Substitutions in a minibinder against a ParB/Sulfiredoxin domain-containing protein

The target is a ParB/Sulfiredoxin domain-containing protein from Paenibacillaceae.

Target sequence: MSRKLTMNPNFVPVPVHETDELFRNGIFEWNITCVIRMIEDSERDFFKTAIDIRSVSLSPFLKDEHVEAADLSKPIIQAEILPEVYLTIDGNHRVAKARRKQVQRLEAYRLSADQHIPFFTSVRSYQTFIDYWNSKVERSVQRGRSS

Starting binder sequence: DDDDDEEDEEEARRLLRELYEVTEEKGEDGEEVVIQLLWFYRNHKMDLKDLIPFLRALIEYYQ

Modelled complex:
Amino acid sequence: MSRKLTMNPNFVPVPVHETDELFRNGIFEWNITCVIRMIEDSERDFFKTAIDIRSVSLSPFLKDEHVEAADLSKPIIQAEILPEVYLTIDGNHRVAKARRKQVQRLEAYRLSADQHIPFFTSVRSYQTFIDYWNSKVERSVQRGRSS
Amino acid sequence: DDDDDEEDEEEARRLLRELYEVTEEKGEDGEEVVIQLLWFYRNHKMDLKDLIPFLRALIEYYQ
């Protein structure tokens, strides 16, 4: 059975402040500062898990200086973009450093779709993501088993 | 089926070119934007039916 998302027609993005850190991948942009604050404010609701670094796709645009300076003790943040499919939205330089150092696992906070979609910086990011998720889930049901 | 795939592929290529152009017109690195999107596409189980709406939304964002 599919895990569809419900679109909130009254969605209002969290305001972006001058000092906020953002992560952008195409039309999707998250306010990472707000994500981190949510995690810190409610640590009991968020599980850290060790992930196999080889299962994480490396960003094609990383700066060597930032990779060498990355702190591997700091958990990365991954956002669920389809059921059980995760995109790294914070810590891409940490992943790259871990690979260079042949570290097999990093700690990660894995955020469900419902946990990270409030932090899109625009209505367009939000709507496009939900349409993408629901469309892909629907096509998976058509190709796979129904029940 | 095969016709849908060819039409989607042609549409995706057209939209990629348009995305590059509108991004450059806004003073951003169009090559970087396209490469990042294709990286996402190839590595996160997207198909052309997923990619086309993303391209349209992104073009509209830059206009």

Every structure and binding effect here is computed, not measured.

Step 1. How does the starting binder, the initial baseline, respond to Q36E in helix 2 with A57F, L58N and E60P in helix 3?

Prediction: The variant is a poorer predicted binder and is dropped. Neither design has a reliably modelled position on the target, so contacts cannot explain the difference, though proline may disrupt helix 3.

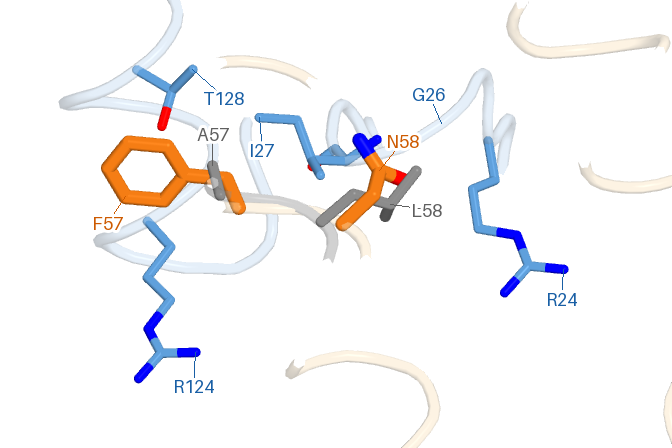
A57F and L58N near target R24, G26, I27, R124 and T128, with old side chains gray, new ones orange and target residues blue. Here and below, any dashes link polar atoms that lie close in one sampled model; the text counts only contacts that most of the models share.

Step 2. What about the binder loop substitution pair E28D and D47N, with K49S and L58V in helix 3?

Prediction: These make a poorer predicted binder, and the baseline stays. Placement is still uncertain. Serine and valine favor helices less than the residues they replace, which might contribute.

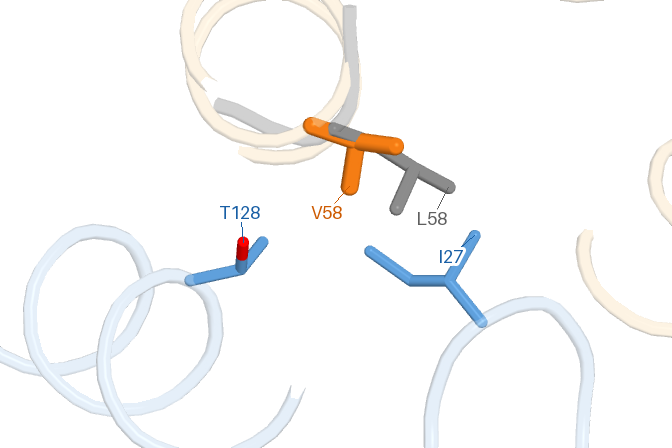
L58V near target I27 and T128, with the old binder laid onto the new pose.

Step 3. What follows from W39I in binder helix 2 and Y61D in helix 3?

Prediction: The result is a poorer predicted binder and is set aside. Two aromatic rings are removed at once, but without a dependable complex neither loss can be singled out.

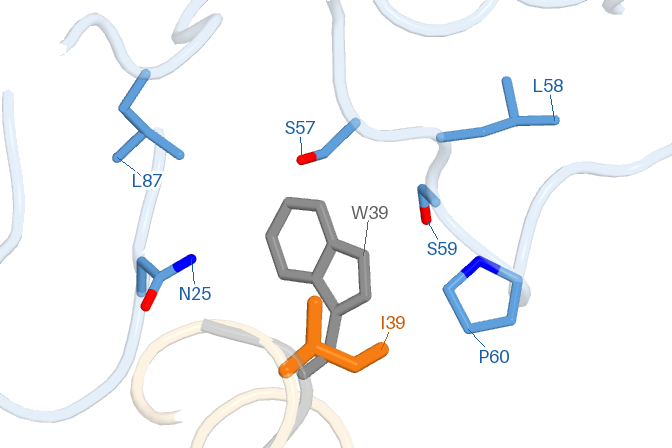
W39I near target N25, S57, L58, S59, P60 and L87.

Step 4. How does the binder fare with Q36R in helix 2 and K49R, D50L and L58G in helix 3?

Prediction: It becomes a poorer predicted binder, so the baseline holds. There are no trustworthy contacts to compare, though glycine could loosen the helix.

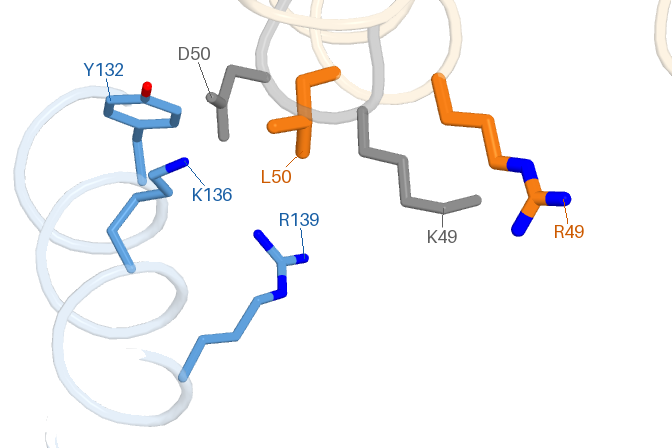
D50L and K49R near target Y132, K136 and R139.

Step 5. What do Q36N in binder helix 2 and F54E, L58R and E60D in helix 3 do together?

Prediction: They yield a poorer predicted binder and are discarded. The docking remains unresolved. Charging two hydrophobic positions could weaken either the fold or a binding face.

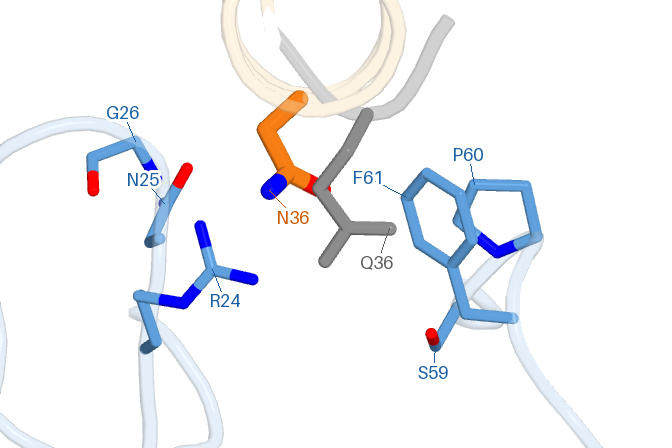
Q36N near target R24, N25, G26, S59, P60 and F61.

Step 6. What is the effect of Y61E alone, near the end of binder helix 3?

Prediction: This is a better predicted binder and becomes the baseline. The complex now has a well-defined arrangement, in which binder E61 lies against target R124 and forms a salt bridge with it. Tyrosine has no charge to offer arginine, so the new pairing plausibly anchors the helix. Step 3 also put an acid here, but used the shorter aspartate and changed binder W39 too.

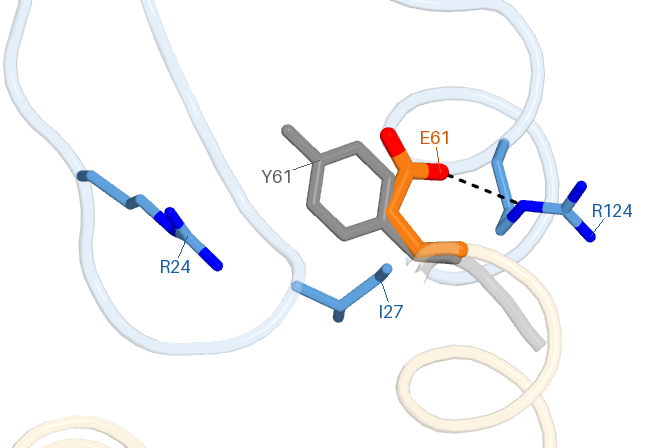
Y61E near target R24, I27 and R124.

Step 7. What happens with F40R in binder helix 2 and M46F in the following loop?

Prediction: The pair gives a much poorer predicted binder and is rejected. Binder F40 had nestled among target N25, F28, I81, L87 and Y132, whereas M46 only grazed target Y132 and K136. The variant loses its defined placement. Putting a charge into that largely hydrophobic patch is a likely cause, although M46F may share the blame.

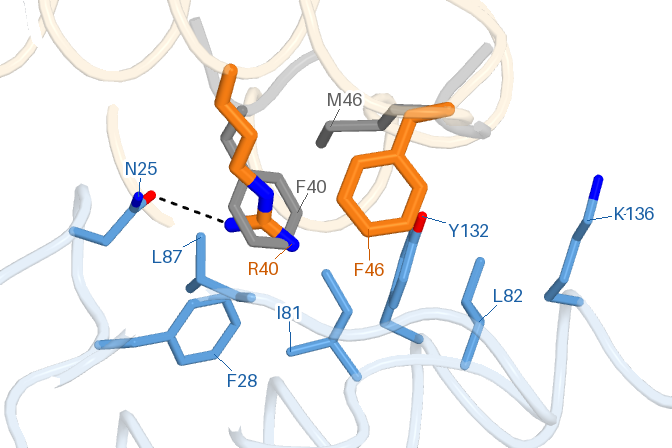
F40R and M46F near target N25, F28, I81, L82, L87, Y132 and K136.

Step 8. How do E32R and N43K, both in binder helix 2, compare with the baseline?

Prediction: A much poorer predicted binder results, and neither is kept. Binder E32 had rested against target F61, and binder N43 had hydrogen-bonded to target S57. No reliable complex remains. Lysine may be too long to replace the amide beside that serine, but the two effects cannot be separated.

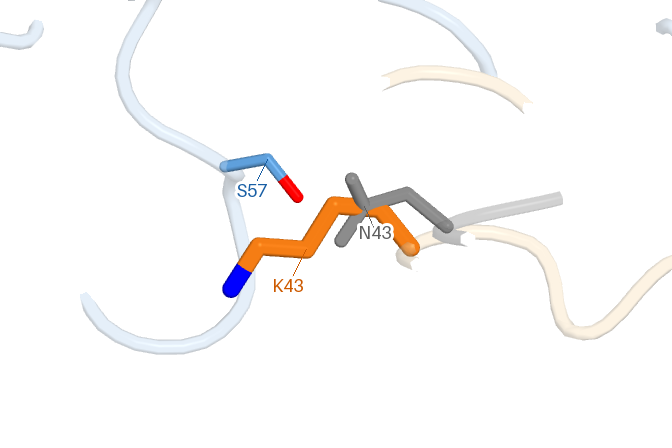
N43K near target S57.

Step 9. What comes of combining Q36W and W39I in binder helix 2?

Prediction: The combination is a poorer predicted binder, leaving the baseline unchanged. Binder Q36 had touched target F61. Binder W39 had covered target N25, S57, L58, S59, P60 and L87, with a hydrogen bond to the target L58 backbone. The docking now becomes uncertain. Isoleucine has neither the broad ring nor its NH donor, and a tryptophan one turn away apparently does not compensate.

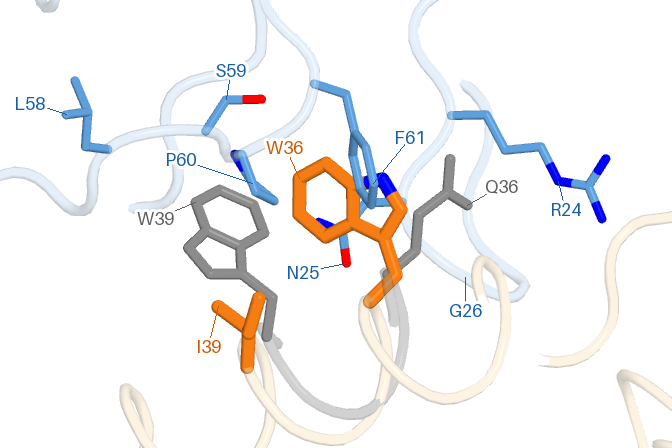
W39I and Q36W near target R24, N25, G26, L58, S59, P60 and F61.

Step 10. What does the binder loop substitution M46Q do by itself?

Prediction: It produces a much poorer predicted binder and is not retained here. The complex is no longer dependably placed. Methionine had only brushed target Y132 and K136, so its contacts do not explain a loss this large.

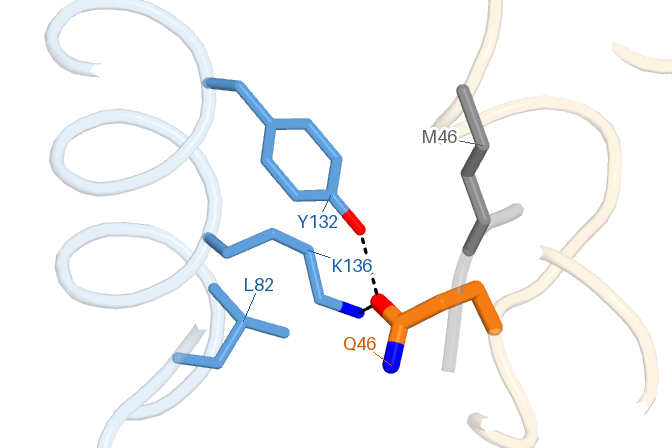
M46Q near target L82, Y132 and K136.

Step 11. What about D2E, in the binder's N-terminal loop?

Prediction: The variant is an essentially equivalent predicted binder, and the baseline stands. Neither acid makes lasting contact with the target, which fits the small effect of lengthening it.

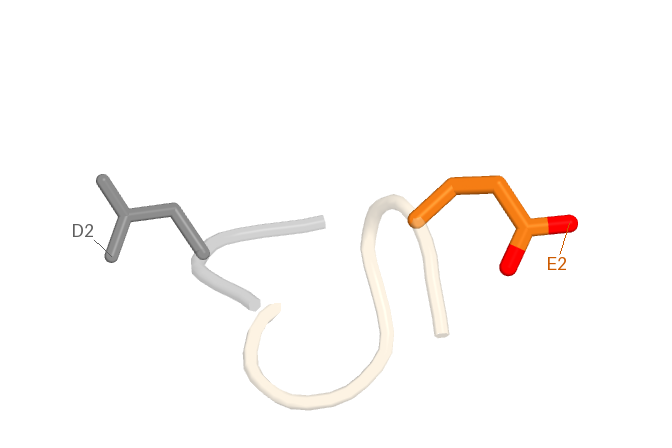
D2E with the old binder laid onto the new pose, and no target residue close enough to draw.

Step 12. What happens when M46Q in the binder loop accompanies F54L in helix 3?

Prediction: Together they give a better predicted binder, the new baseline. Binder Q46 hydrogen-bonds to target Y132, and binder L54 keeps the phenylalanine's contacts with target F28, T128 and Y132. Binder H44 gains contact with target V85, while binder D47 loses salt bridges to target K136 and R139, and binder K45 loses a backbone hydrogen bond to target K136.

Only F54L distinguishes this design from step 10, so the value of glutamine depends on its surroundings. The smaller leucine may let it settle beside the tyrosine. F54L is not tested without M46Q.

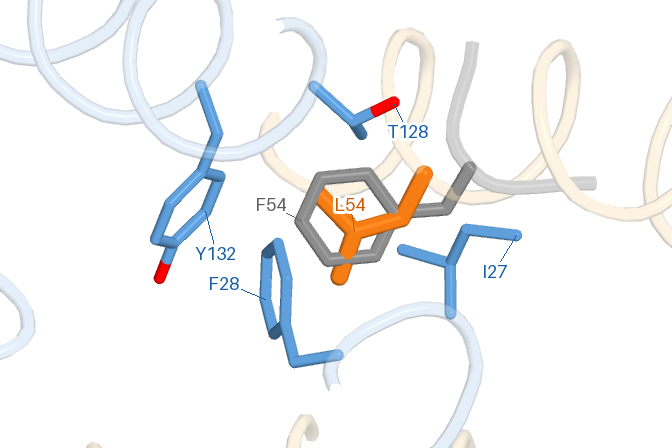
F54L near target I27, F28, T128 and Y132.

Step 13. How does D50P, early in binder helix 3, affect the design?

Prediction: The design becomes a much poorer predicted binder, and aspartate stays. Binder D50 had formed salt bridges with target K136 and R139, and without it the placement is unreliable. Proline removes the charge and constrains the backbone, and either could account for the loss.

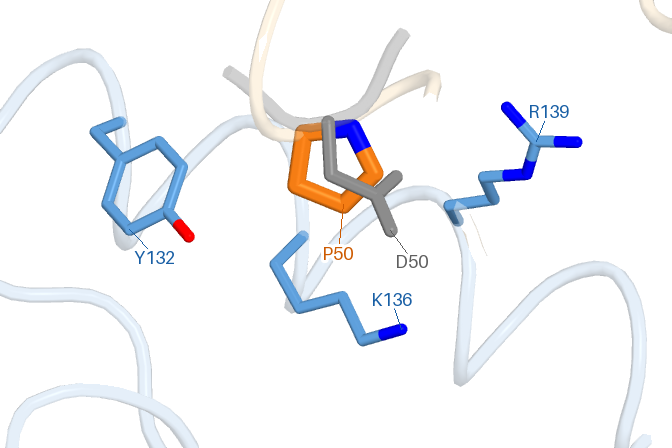
D50P near target Y132, K136 and R139.

Step 14. What results from P53N, a turn further along binder helix 3?

Prediction: This makes a much poorer predicted binder and is left behind. The proline ring had leaned on target Y132, whereas the asparagine variant has no well-defined docking. A small polar amide is probably a poor substitute for nonpolar surface against that aromatic ring.

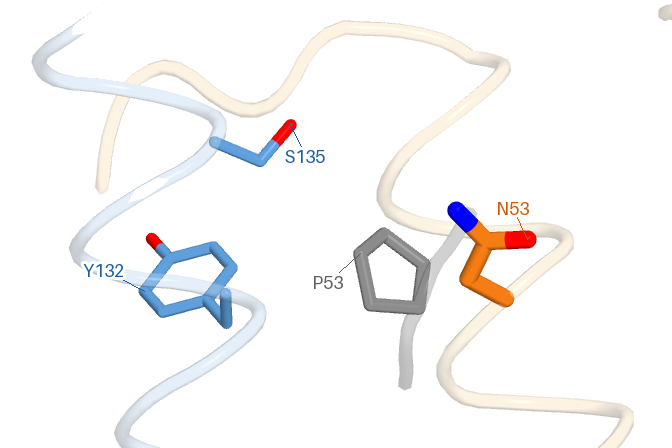
P53N near target Y132 and S135.

Step 15. How does the binder do with D2E and K45R in loops, E25R in helix 1 and P53F in helix 3?

Prediction: It is a better predicted binder, and all four substitutions enter the baseline. Binder F53 retains the contact with target Y132 and also reaches target D131, consistent with a preference for a nonpolar ring here. Binder positions 2, 25 and 45 have no persistent target contact before or after.

Elsewhere, binder W39 gains target F23 and N92, and binder H44 gains target L82. Binder Q46 loses its hydrogen bond to target Y132, and binder A57 leaves target T128. P53F is the most direct explanation for the gain, but it is not isolated.

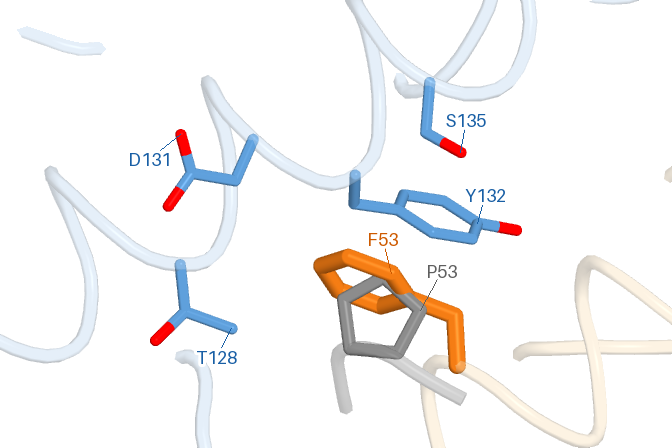
P53F near target T128, D131, Y132 and S135.

Step 16. What is the effect of E32K in binder helix 2 with D47S in the loop after it?

Prediction: A much better predicted binder emerges, and both are kept. Binder K32 rests on target F61, as glutamate did. Binder D47, whose salt bridges with target K136 and R139 had returned in the baseline, gives way to a serine that only skims them.

The binder's N-terminus now engages: E2 forms a salt bridge with target K136, and the D1 backbone hydrogen-bonds to target R143. Meanwhile binder Q36 loses its contacts with target R24, N25 and G26. Removing the loop's acid may make room for the acidic terminus, but neither substitution can be credited alone.

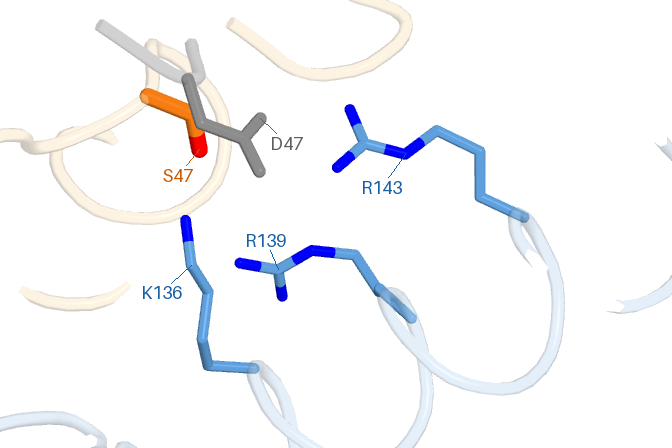
D47S near target K136, R139 and R143.

The step 16 design is the best overall and a much better predicted binder than the start, with a confidently modelled interface. It carries D2E, E25R, E32K, K45R, M46Q, D47S, P53F, F54L and Y61E.

Final binder sequence: DEDDDEEDEEEARRLLRELYEVTERKGEDGEKVVIQLLWFYRNHRQSLKDLIFLLRALIEEYQ

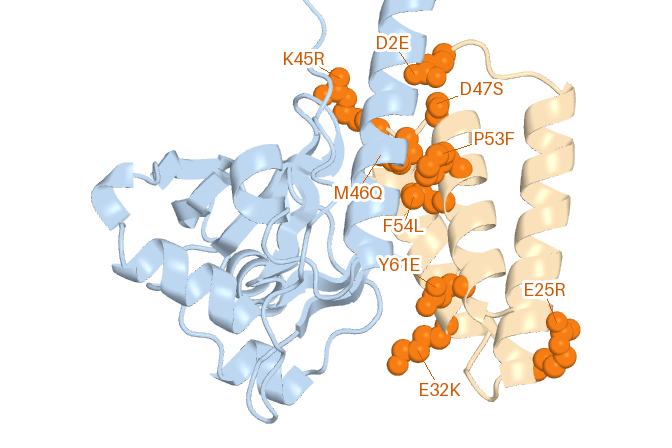
The whole final complex, with the target pale blue, the binder pale orange and side chains that differ from the start as orange spheres.

The predictions favor a nonpolar center flanked by acids. At the center, binder W39 spreads over target S57 to P60 and L87, and binder F40 meets target N25, I81 and L87. Binder F53 and L54 sit against target Y132, with L54 also reaching target F28. Nearby, binder N43 adjoins target S57, binder Q46 hydrogen-bonds to target Y132, and binder K32, I35 and Q36 contact target F61.

On one flank, binder E61 and E60 pair with target R124. On the other, binder D50 and E2 pair with target K136 and R139, while binder position 47 can do without an acid.

The predictions argue against proline at binder position 50, asparagine at 53, and glutamine at 46 while 54 is still phenylalanine. Less certainly, since they appear only in combinations, they also disfavor shrinking binder W39, charging binder F40 and replacing binder N43 with lysine.